The starting design is a helical minibinder of 90 residues against the anaerobic benzoate catabolism transcriptional regulator from Posidoniimonas corsicana. Its fifth helix lies along a largely hydrophobic surface of the target, with the fourth helix alongside. All structures and outcomes here come from computation, and no affinity has been measured.

Target sequence: MMTTFDHQAFDARLGEQLRLARKKRGITKSGLAAGLQLPLTARQLEQIERGDASLSAVHLVQIVQRLDLPLALLLGRVLLDARLDESELAEAWQRLDGPARSRLRRLVCHVADGDAIESA

Starting design: SDDDEEEDEITEEDREVMRAFVSKTGEKMEKMSPAEFRALLEEVARKVKSGRVARIAREAADLIEEVAGDPAGYLVAASVIHYVIYKLAQ

Here is the predicted structure of the unmutated complex.
């Protein structure tokens, strides 16, 4: 048995966090899915929220923008095993200056741009 | 192909390098110093043949160094960078 990154657990945790954020804002699955620049079907979004399908970087970026949810906070909640509580994550994100936030966003965009070409 | 100066193509060999990074950081990120995390990114940059991946890894390493003085900010940045390399490796 080898230790590897558990991508299925990641997909499940990410999907759950997105579902909670969407529900908190009163947005339906079909409303969110259809409203993306690269649309998803409601069924595709449902599968993503359950962790049954992997979410592309391009769709992740568009979803967090539509939900007004900082990507780094979402990823921190998914990837850091309760090392930082929600307020510590938010404060840490706030302390990053604009250039640092932009550089992080640019790194994600390198992947998101590739996803758009590949997933077409 | 491999005679392209940009060499944006990601090979399976490159993916193996990136998967090793993802496995190590997925297990130890919260106990890893910024210097250790940066060193792993620099290792990715040296080992991969894709110029695109190498540039991403170097940019990420530079950013980690810049935020290293804030332990919580480092972890936020490292989480994003972990995700980026994870998605590239798929």
């Amino acid at each position: 048995m080898m230790t590897t990154f558990d991508h299925q657990a990641f997909d499940a945790r990410l999907g759950e966090q997105l579902r909670l954020a969407r529900k908190k804002r009163g947005i339906t699955k079909s409303g969110l899915a259809a409203g993306l620049q690269l649309p998803l079907t409601a069924r595709q979004l449902e599968q993503i929220e359950r962790g049954d399908a992997s979410l592309s970087a391009v769709h992740l970026v568009q979803i967090v923008q539509r939900l007004d949810l900082p990507l780094a906070l979402l990823l921190g909640r998914v990837l850091l095993d309760a090392r930082l509580d929600e307020s510590e994550l938010a404060e840490a994100w706030q302390r990053l200056d604009g250039p640092a936030r932009s550089r992080l966003r640019r790194l994600v965009c390198h992947v998101a741009d590739g996803d758009a070409i590949e997933s077409a | 192909s491999d005679d392209d100066e940009e060499e944006d193509e990601i090979t399976e060999e490159d993916r193996e390098v990136m998967r090793a990074f993802v496995s190590k950081t997925g297990e130890k990120m919260e106990k890893m110093s910024p210097a250790e995390f940066r060193a792993l990114l620099e290792e990715v940059a040296r080992k991969v043949k894709s110029g695109r991946v190498a540039r991403i890894a170097r940019e990420a390493a530079d950013l980690i160094e810049e935020v290293a003085g804030d332990p919580a900010g480092y972890l936020v940045a490292a989480s994003v960078i972990h995700y980026v390399i994870y998605k590239l490796a798929q």

The first variant combines Glu30→Pro and Val76→Ala. The binder's Glu30 is a loop residue resting against the target's Arg83, while Val76, in helix 5, grazes the target's Ala72, Leu89, Ala92, Trp93 and Leu96. Computed binding goes down sharply, so the starting design remains the working design. Pro30 adds contact with the target's Leu80, but Ala76 no longer reaches its Ala92 or Leu96. A stiffer loop or an underfilled pocket could be responsible.

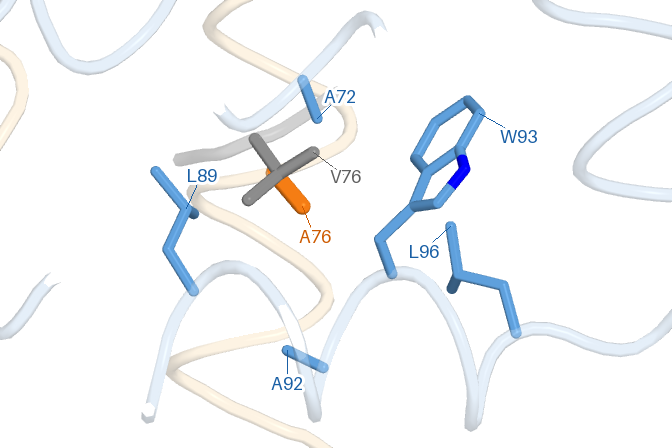
Val76→Ala, with the old side chain in gray, the new one in orange, and target residues including Leu89 and Trp93 in blue. In every panel, a dashed line is a polar contact in that particular model; the text goes by what most predictions agree on, which may be fewer bonds.

Val84→Tyr changes a helix 5 residue that sits against the target's Leu107, Val108 and Val111. The result is a large drop in computed binding, and valine stays. No reliable pose emerges for this variant, so its contacts are unknown. A long aromatic side chain probably cannot fit a site suited to valine.

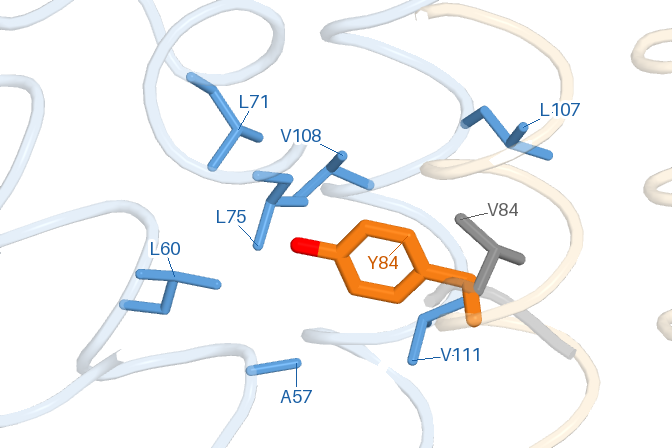
Val84→Tyr beside the target's Leu107, Val108 and Val111.

Next come Met29→Leu and Glu30→Gly, in the binder's loop. Met29 only brushes the target's Leu80, and Glu30 leans on its Arg83. Computed binding goes up, and both replacements enter the working design. Leu29 now nestles against the target's Leu79 and Leu80, while Gly30 makes little contact. Better hydrophobic packing, perhaps helped by glycine's flexibility, is a plausible explanation, though neither replacement is tested alone.

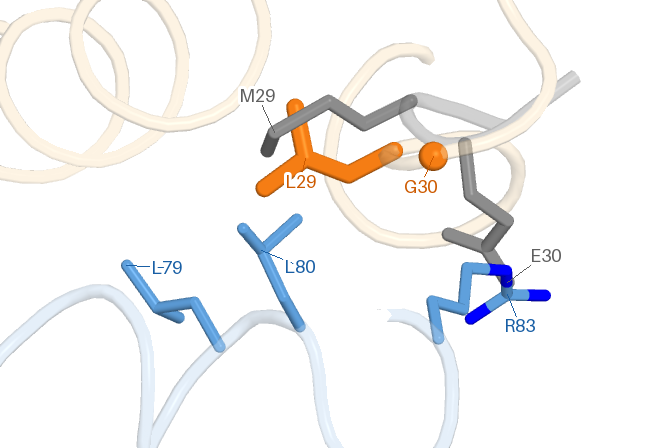
Met29→Leu and Glu30→Gly near the target's Leu79, Leu80 and Arg83.

Tyr83→Trp enlarges the helix 5 ring that lies against the target's Phe10, Leu60 and Leu75. This takes computed binding down, and tyrosine is retained. Tryptophan keeps those partners and also reaches the target's Ala57, Val108 and Val111. The contacts don't explain the loss, although the larger ring may fit less comfortably.

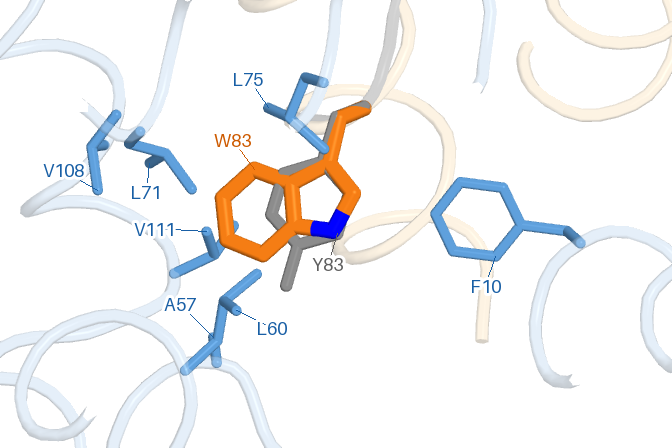
Tyr83→Trp among the target's Phe10, Leu60, Leu75 and Val111.

With Leu75→Ile, the change is at a binder helix 5 residue touching the target's Leu80 and Leu84. Computed binding falls steeply, so the variant is dropped. Isoleucine has the same partners, but the binder's Ser79 loses contact with the target's Leu79. Branching next to the backbone may disturb how the helix seats, even with side-chain volume unchanged.

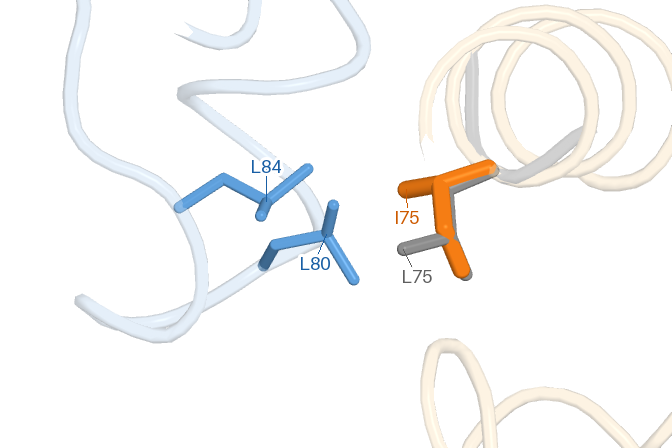
Leu75→Ile against the target's Leu80 and Leu84.

Another variant pairs Leu29→Ile with Glu59→Leu. Leu29 contacts the target's Leu79 and Leu80, and Glu59, in helix 4, lies along its Leu107. Together they send computed binding far down, and neither is kept. Ile29 holds on to Leu80 but loses Leu79, while Leu59 hardly reaches Leu107. Looser packing at either site could account for the drop.

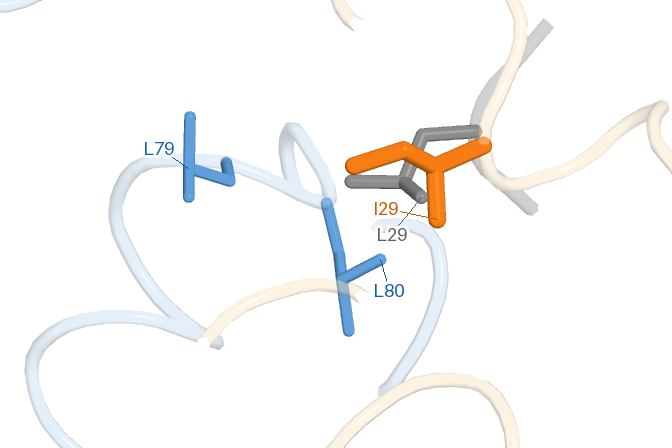
Leu29→Ile next to the target's Leu79 and Leu80.

Gly73→Leu adds a side chain where helix 5 passes lightly over the target's Ala92, Arg95 and Leu96. Computed binding goes down, and glycine stays. Leucine does pack against Ala92 and Leu96, but the binder's Leu63, Val67 and Ala77 lose contact with the target's Ala100, Leu96 and Leu104, respectively. The added bulk seems to prop the surfaces apart.

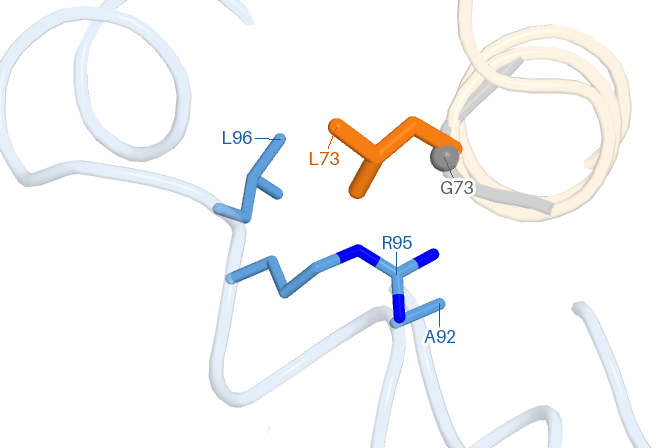
Gly73→Leu facing the target's Ala92, Arg95 and Leu96.

Leu63→Asp and Gln90→Arg are tried together. Leu63, in helix 4, covers the target's Ala100, Arg103 and Leu104, whereas the terminal Gln90 skims its His7 and Ser54. There is a large fall in computed binding, and both are discarded. Asp63 forms a salt bridge with Arg103 but abandons Ala100 and Leu104, and the binder's Glu66 loses its own bridge to that arginine. Arg90 remains peripheral. Placing a charge on a hydrophobic patch is the likelier cause, though it is not isolated.

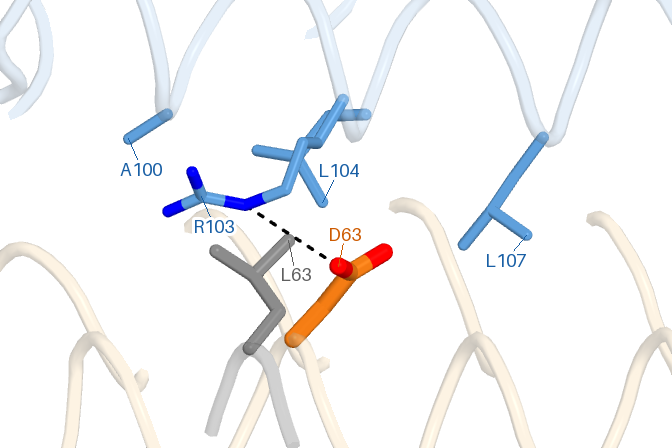
Leu63→Asp beside the target's Ala100, Arg103 and Leu104.

Ile56→Leu and Leu63→Ile both lie in helix 4, where Ile56 meets the target's His110 and Leu63 its Ala100, Arg103 and Leu104. Computed binding is essentially unchanged, as is the working design. Leu56 shifts to the target's Leu107, Ile63 keeps Arg103 and Leu104, and the binder's Arg52 loses a hydrogen bond to the His110 backbone. This face appears to tolerate some rearrangement while it stays hydrophobic.

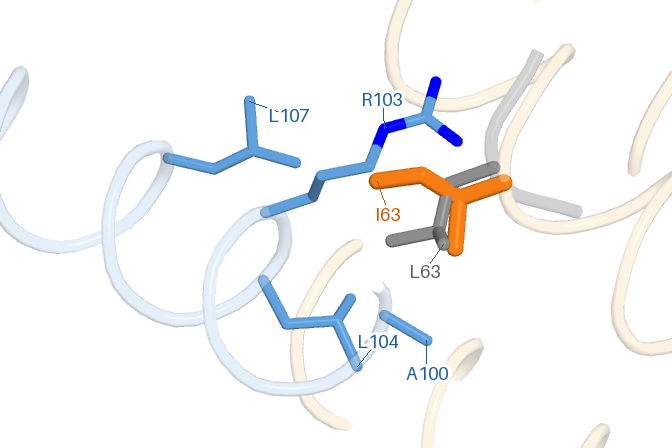
Leu63→Ile near the target's Ala100, Arg103 and Leu104.

Val67→Leu lengthens a helix 4 side chain that touches the target's Leu96. Here computed binding goes up, and Leu67 joins the working design. Its partner is still Leu96, so no new contact explains the gain. Leucine may fit more snugly, and it generally suits a helix better than valine does.

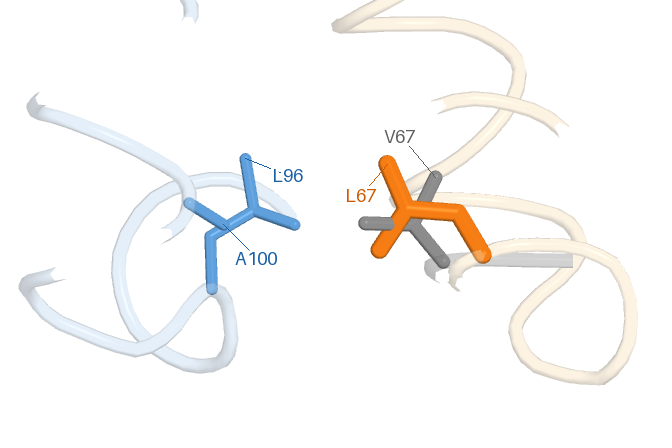
Val67→Leu alongside the target's Leu96 and Ala100.

Tyr86→Leu removes a helix 5 ring that contacts the target's Phe5, His7 and Phe10 and hydrogen bonds to His7. Computed binding holds level, and the replacement is not adopted. Leucine gives up His7 but retains both phenylalanines, suggesting that hydrophobic cover matters more here than the hydrogen bond.

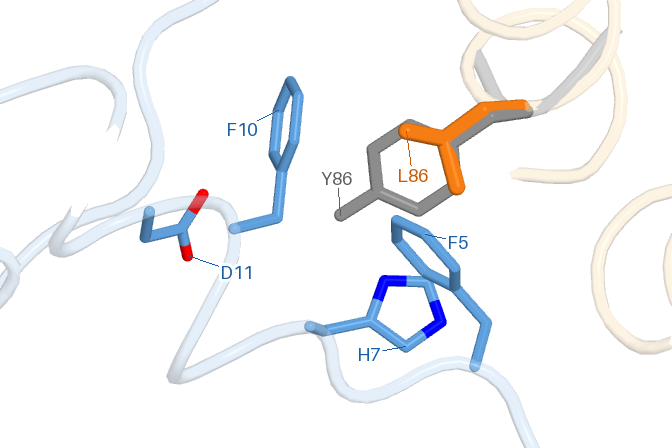
Tyr86→Leu with the target's Phe5, His7 and Phe10.

Val76→Leu revisits the valine loosely surrounded by the target's Ala72, Leu89, Ala92, Trp93 and Leu96. No real change in computed binding follows, so valine stays. Leucine makes firmer contact with Leu89, Ala92 and Trp93. Evidently there is room for it, but the contacts don't say why filling that room brings no benefit.

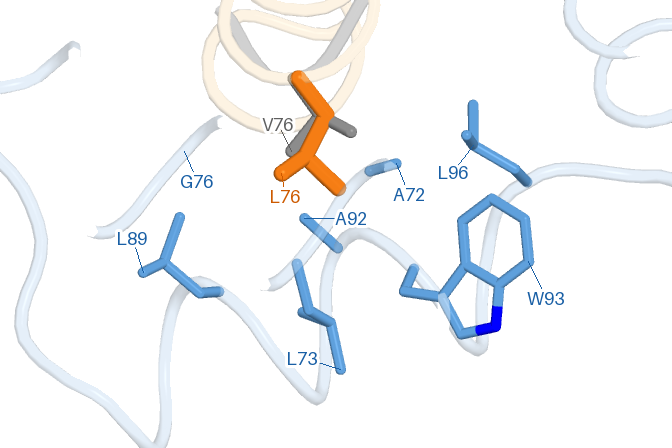
Val76→Leu among the target's Leu89, Ala92 and Trp93.

Pro71→Glu alters a helix 5 residue with no consistent target contact. The variant leaves computed binding about where it was and is set aside. Glu71 forms a salt bridge with the target's Arg83, which the binder's Leu75 now touches too. If that bridge is exposed, competition from water may cancel most of its value.

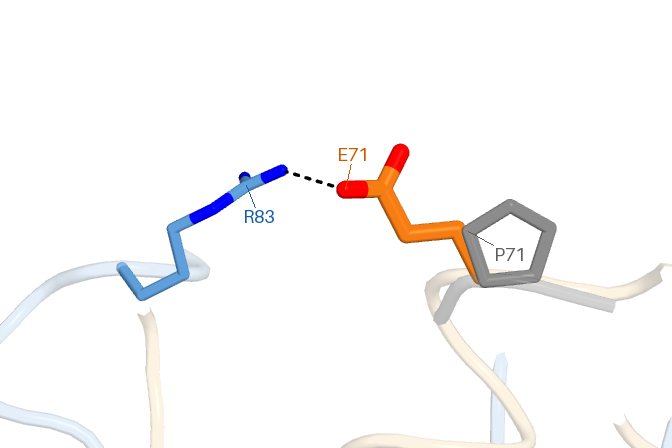
Pro71→Glu and the target's Arg83.

Ser23→Asp accompanies Tyr83→Trp in the next variant. Ser23, in helix 2, hydrogen bonds to the backbone of the target's Thr3, and Tyr83 now contacts its Phe10, Ala57, Leu60 and Leu75. Computed binding stays flat, and neither is carried forward. Asp23 rests on Thr3 and hydrogen bonds to the target's Phe5 backbone, while Trp83 extends to its Leu71, Val108 and Val111. Aspartate might offset the earlier cost of tryptophan, but the working design has also gained Leu67 since then.

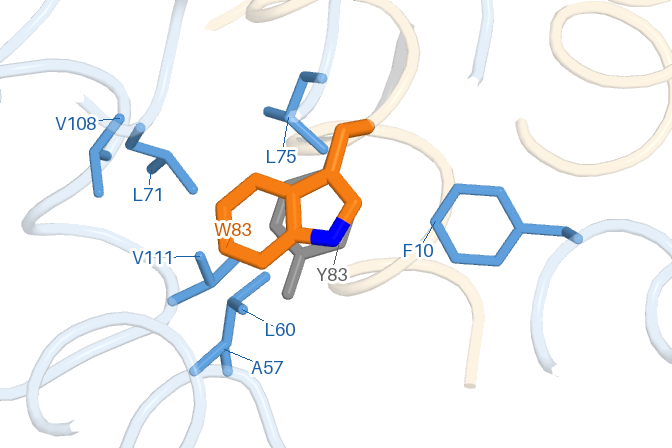
Tyr83→Trp surrounded by the target's Phe10, Leu60, Leu71 and Val108.

Tyr83→Phe takes only the hydroxyl off the ring lying against the target's Phe10, Ala57, Leu60 and Leu75. Computed binding goes down a long way, so tyrosine remains. Phenylalanine keeps all those partners, and the small shifts elsewhere offer no clear explanation. The hydroxyl may supply reach or polarity that tryptophan partly mimics, although no hydrogen bond from it to the target is seen.

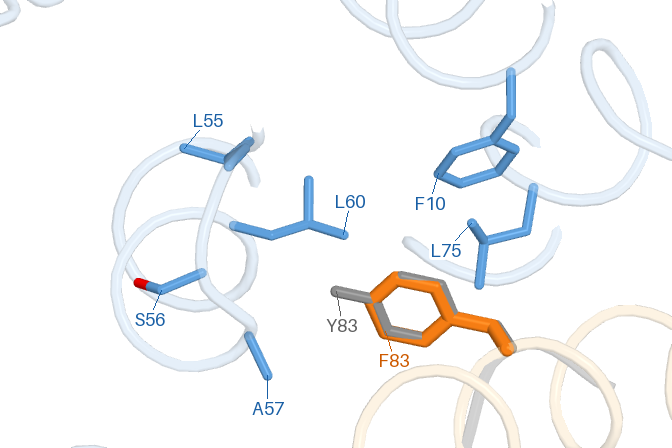
Tyr83→Phe near the target's Phe10, Ala57, Leu60 and Leu75.

Glu59→Lys reverses the charge of a residue that now forms a salt bridge with the target's Arg106 and lies along its Leu107. Little happens to computed binding, and glutamate is kept. Lysine only grazes the target's Arg103 and Leu107, so the bridge looks dispensable. That also casts suspicion on Ile29 in the earlier Leu29→Ile and Glu59→Leu pair, without settling the matter.

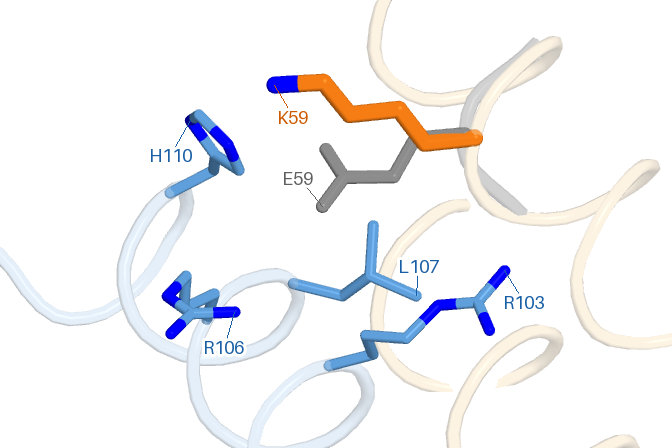
Glu59→Lys by the target's Arg103, Arg106 and Leu107.

Glu66→Gln is combined with Val84→Tyr. Glu66, in helix 4, pairs with the target's Arg103, and Val84 sits against its Leu107 and Val108. Computed binding drops heavily, and the variant is not kept. The complex cannot be modelled with confidence. Since Tyr84 alone had the same effect earlier, it is the probable cause, and little can be learned about Gln66.

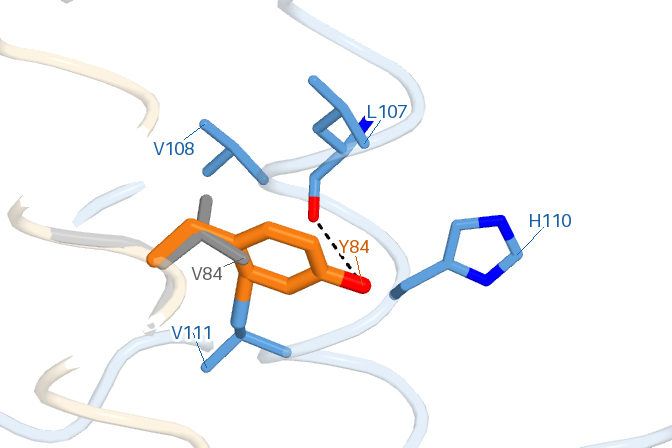
Val84→Tyr facing the target's Leu107, Val108 and Val111.

Arg52→Lys changes the helix 4 residue that hydrogen bonds to the backbone of the target's His110. Computed binding is much the same, and arginine stays. Lysine loses the bond and makes only glancing contact with His110, which suggests this interaction contributes little.

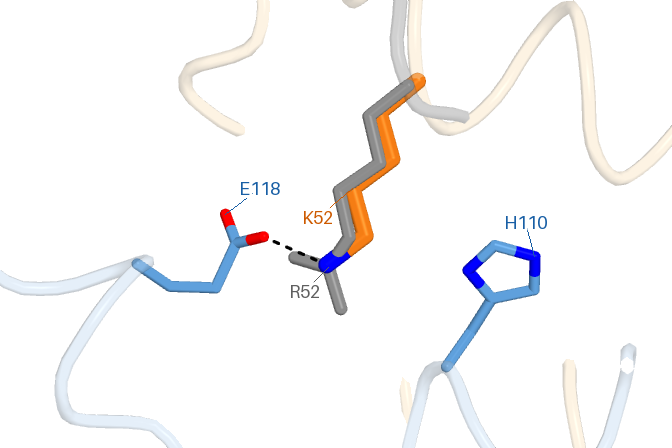
Arg52→Lys near the target's His110 and Glu118.

The best design overall carries Met29→Leu, Glu30→Gly and Val67→Leu. Its computed binding is above that of the starting design, and its interface is predicted with confidence.

Final design: SDDDEEEDEITEEDREVMRAFVSKTGEKLGKMSPAEFRALLEEVARKVKSGRVARIAREAADLIEELAGDPAGYLVAASVIHYVIYKLAQ

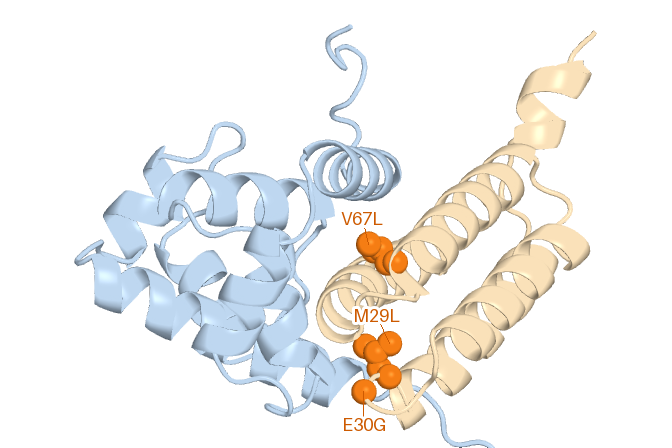
The final complex, with the target in pale blue, the binder in pale orange, and side chains that differ from the start as orange spheres.

For this target, the predictions favor closely fitted hydrophobic side chains, chiefly on the binder's helix 5. They favor tyrosine at binder position 83 against the target's Phe10, Leu60 and Leu75, compact valine at 84 against its Leu107 and Val108, and leucine at 75 against its Leu80 and Leu84. Binder position 73 does better as glycine than as leucine, while 76 and 86 accept leucine without gain. Around that core, the favored choices are leucine at 67 on the target's Leu96, a hydrophobic residue at 63 over its Leu104, and the binder's Leu29 and Gly30 together beside its Leu79 and Leu80.

The polar interactions tested at binder positions 52, 59, 71 and 86 make little predicted difference. The predictions argue against bulk at 73 or 84, isoleucine at 75, phenylalanine at 83 and probably a charge at 63, and tryptophan at 83 offers no advantage despite touching more of the target.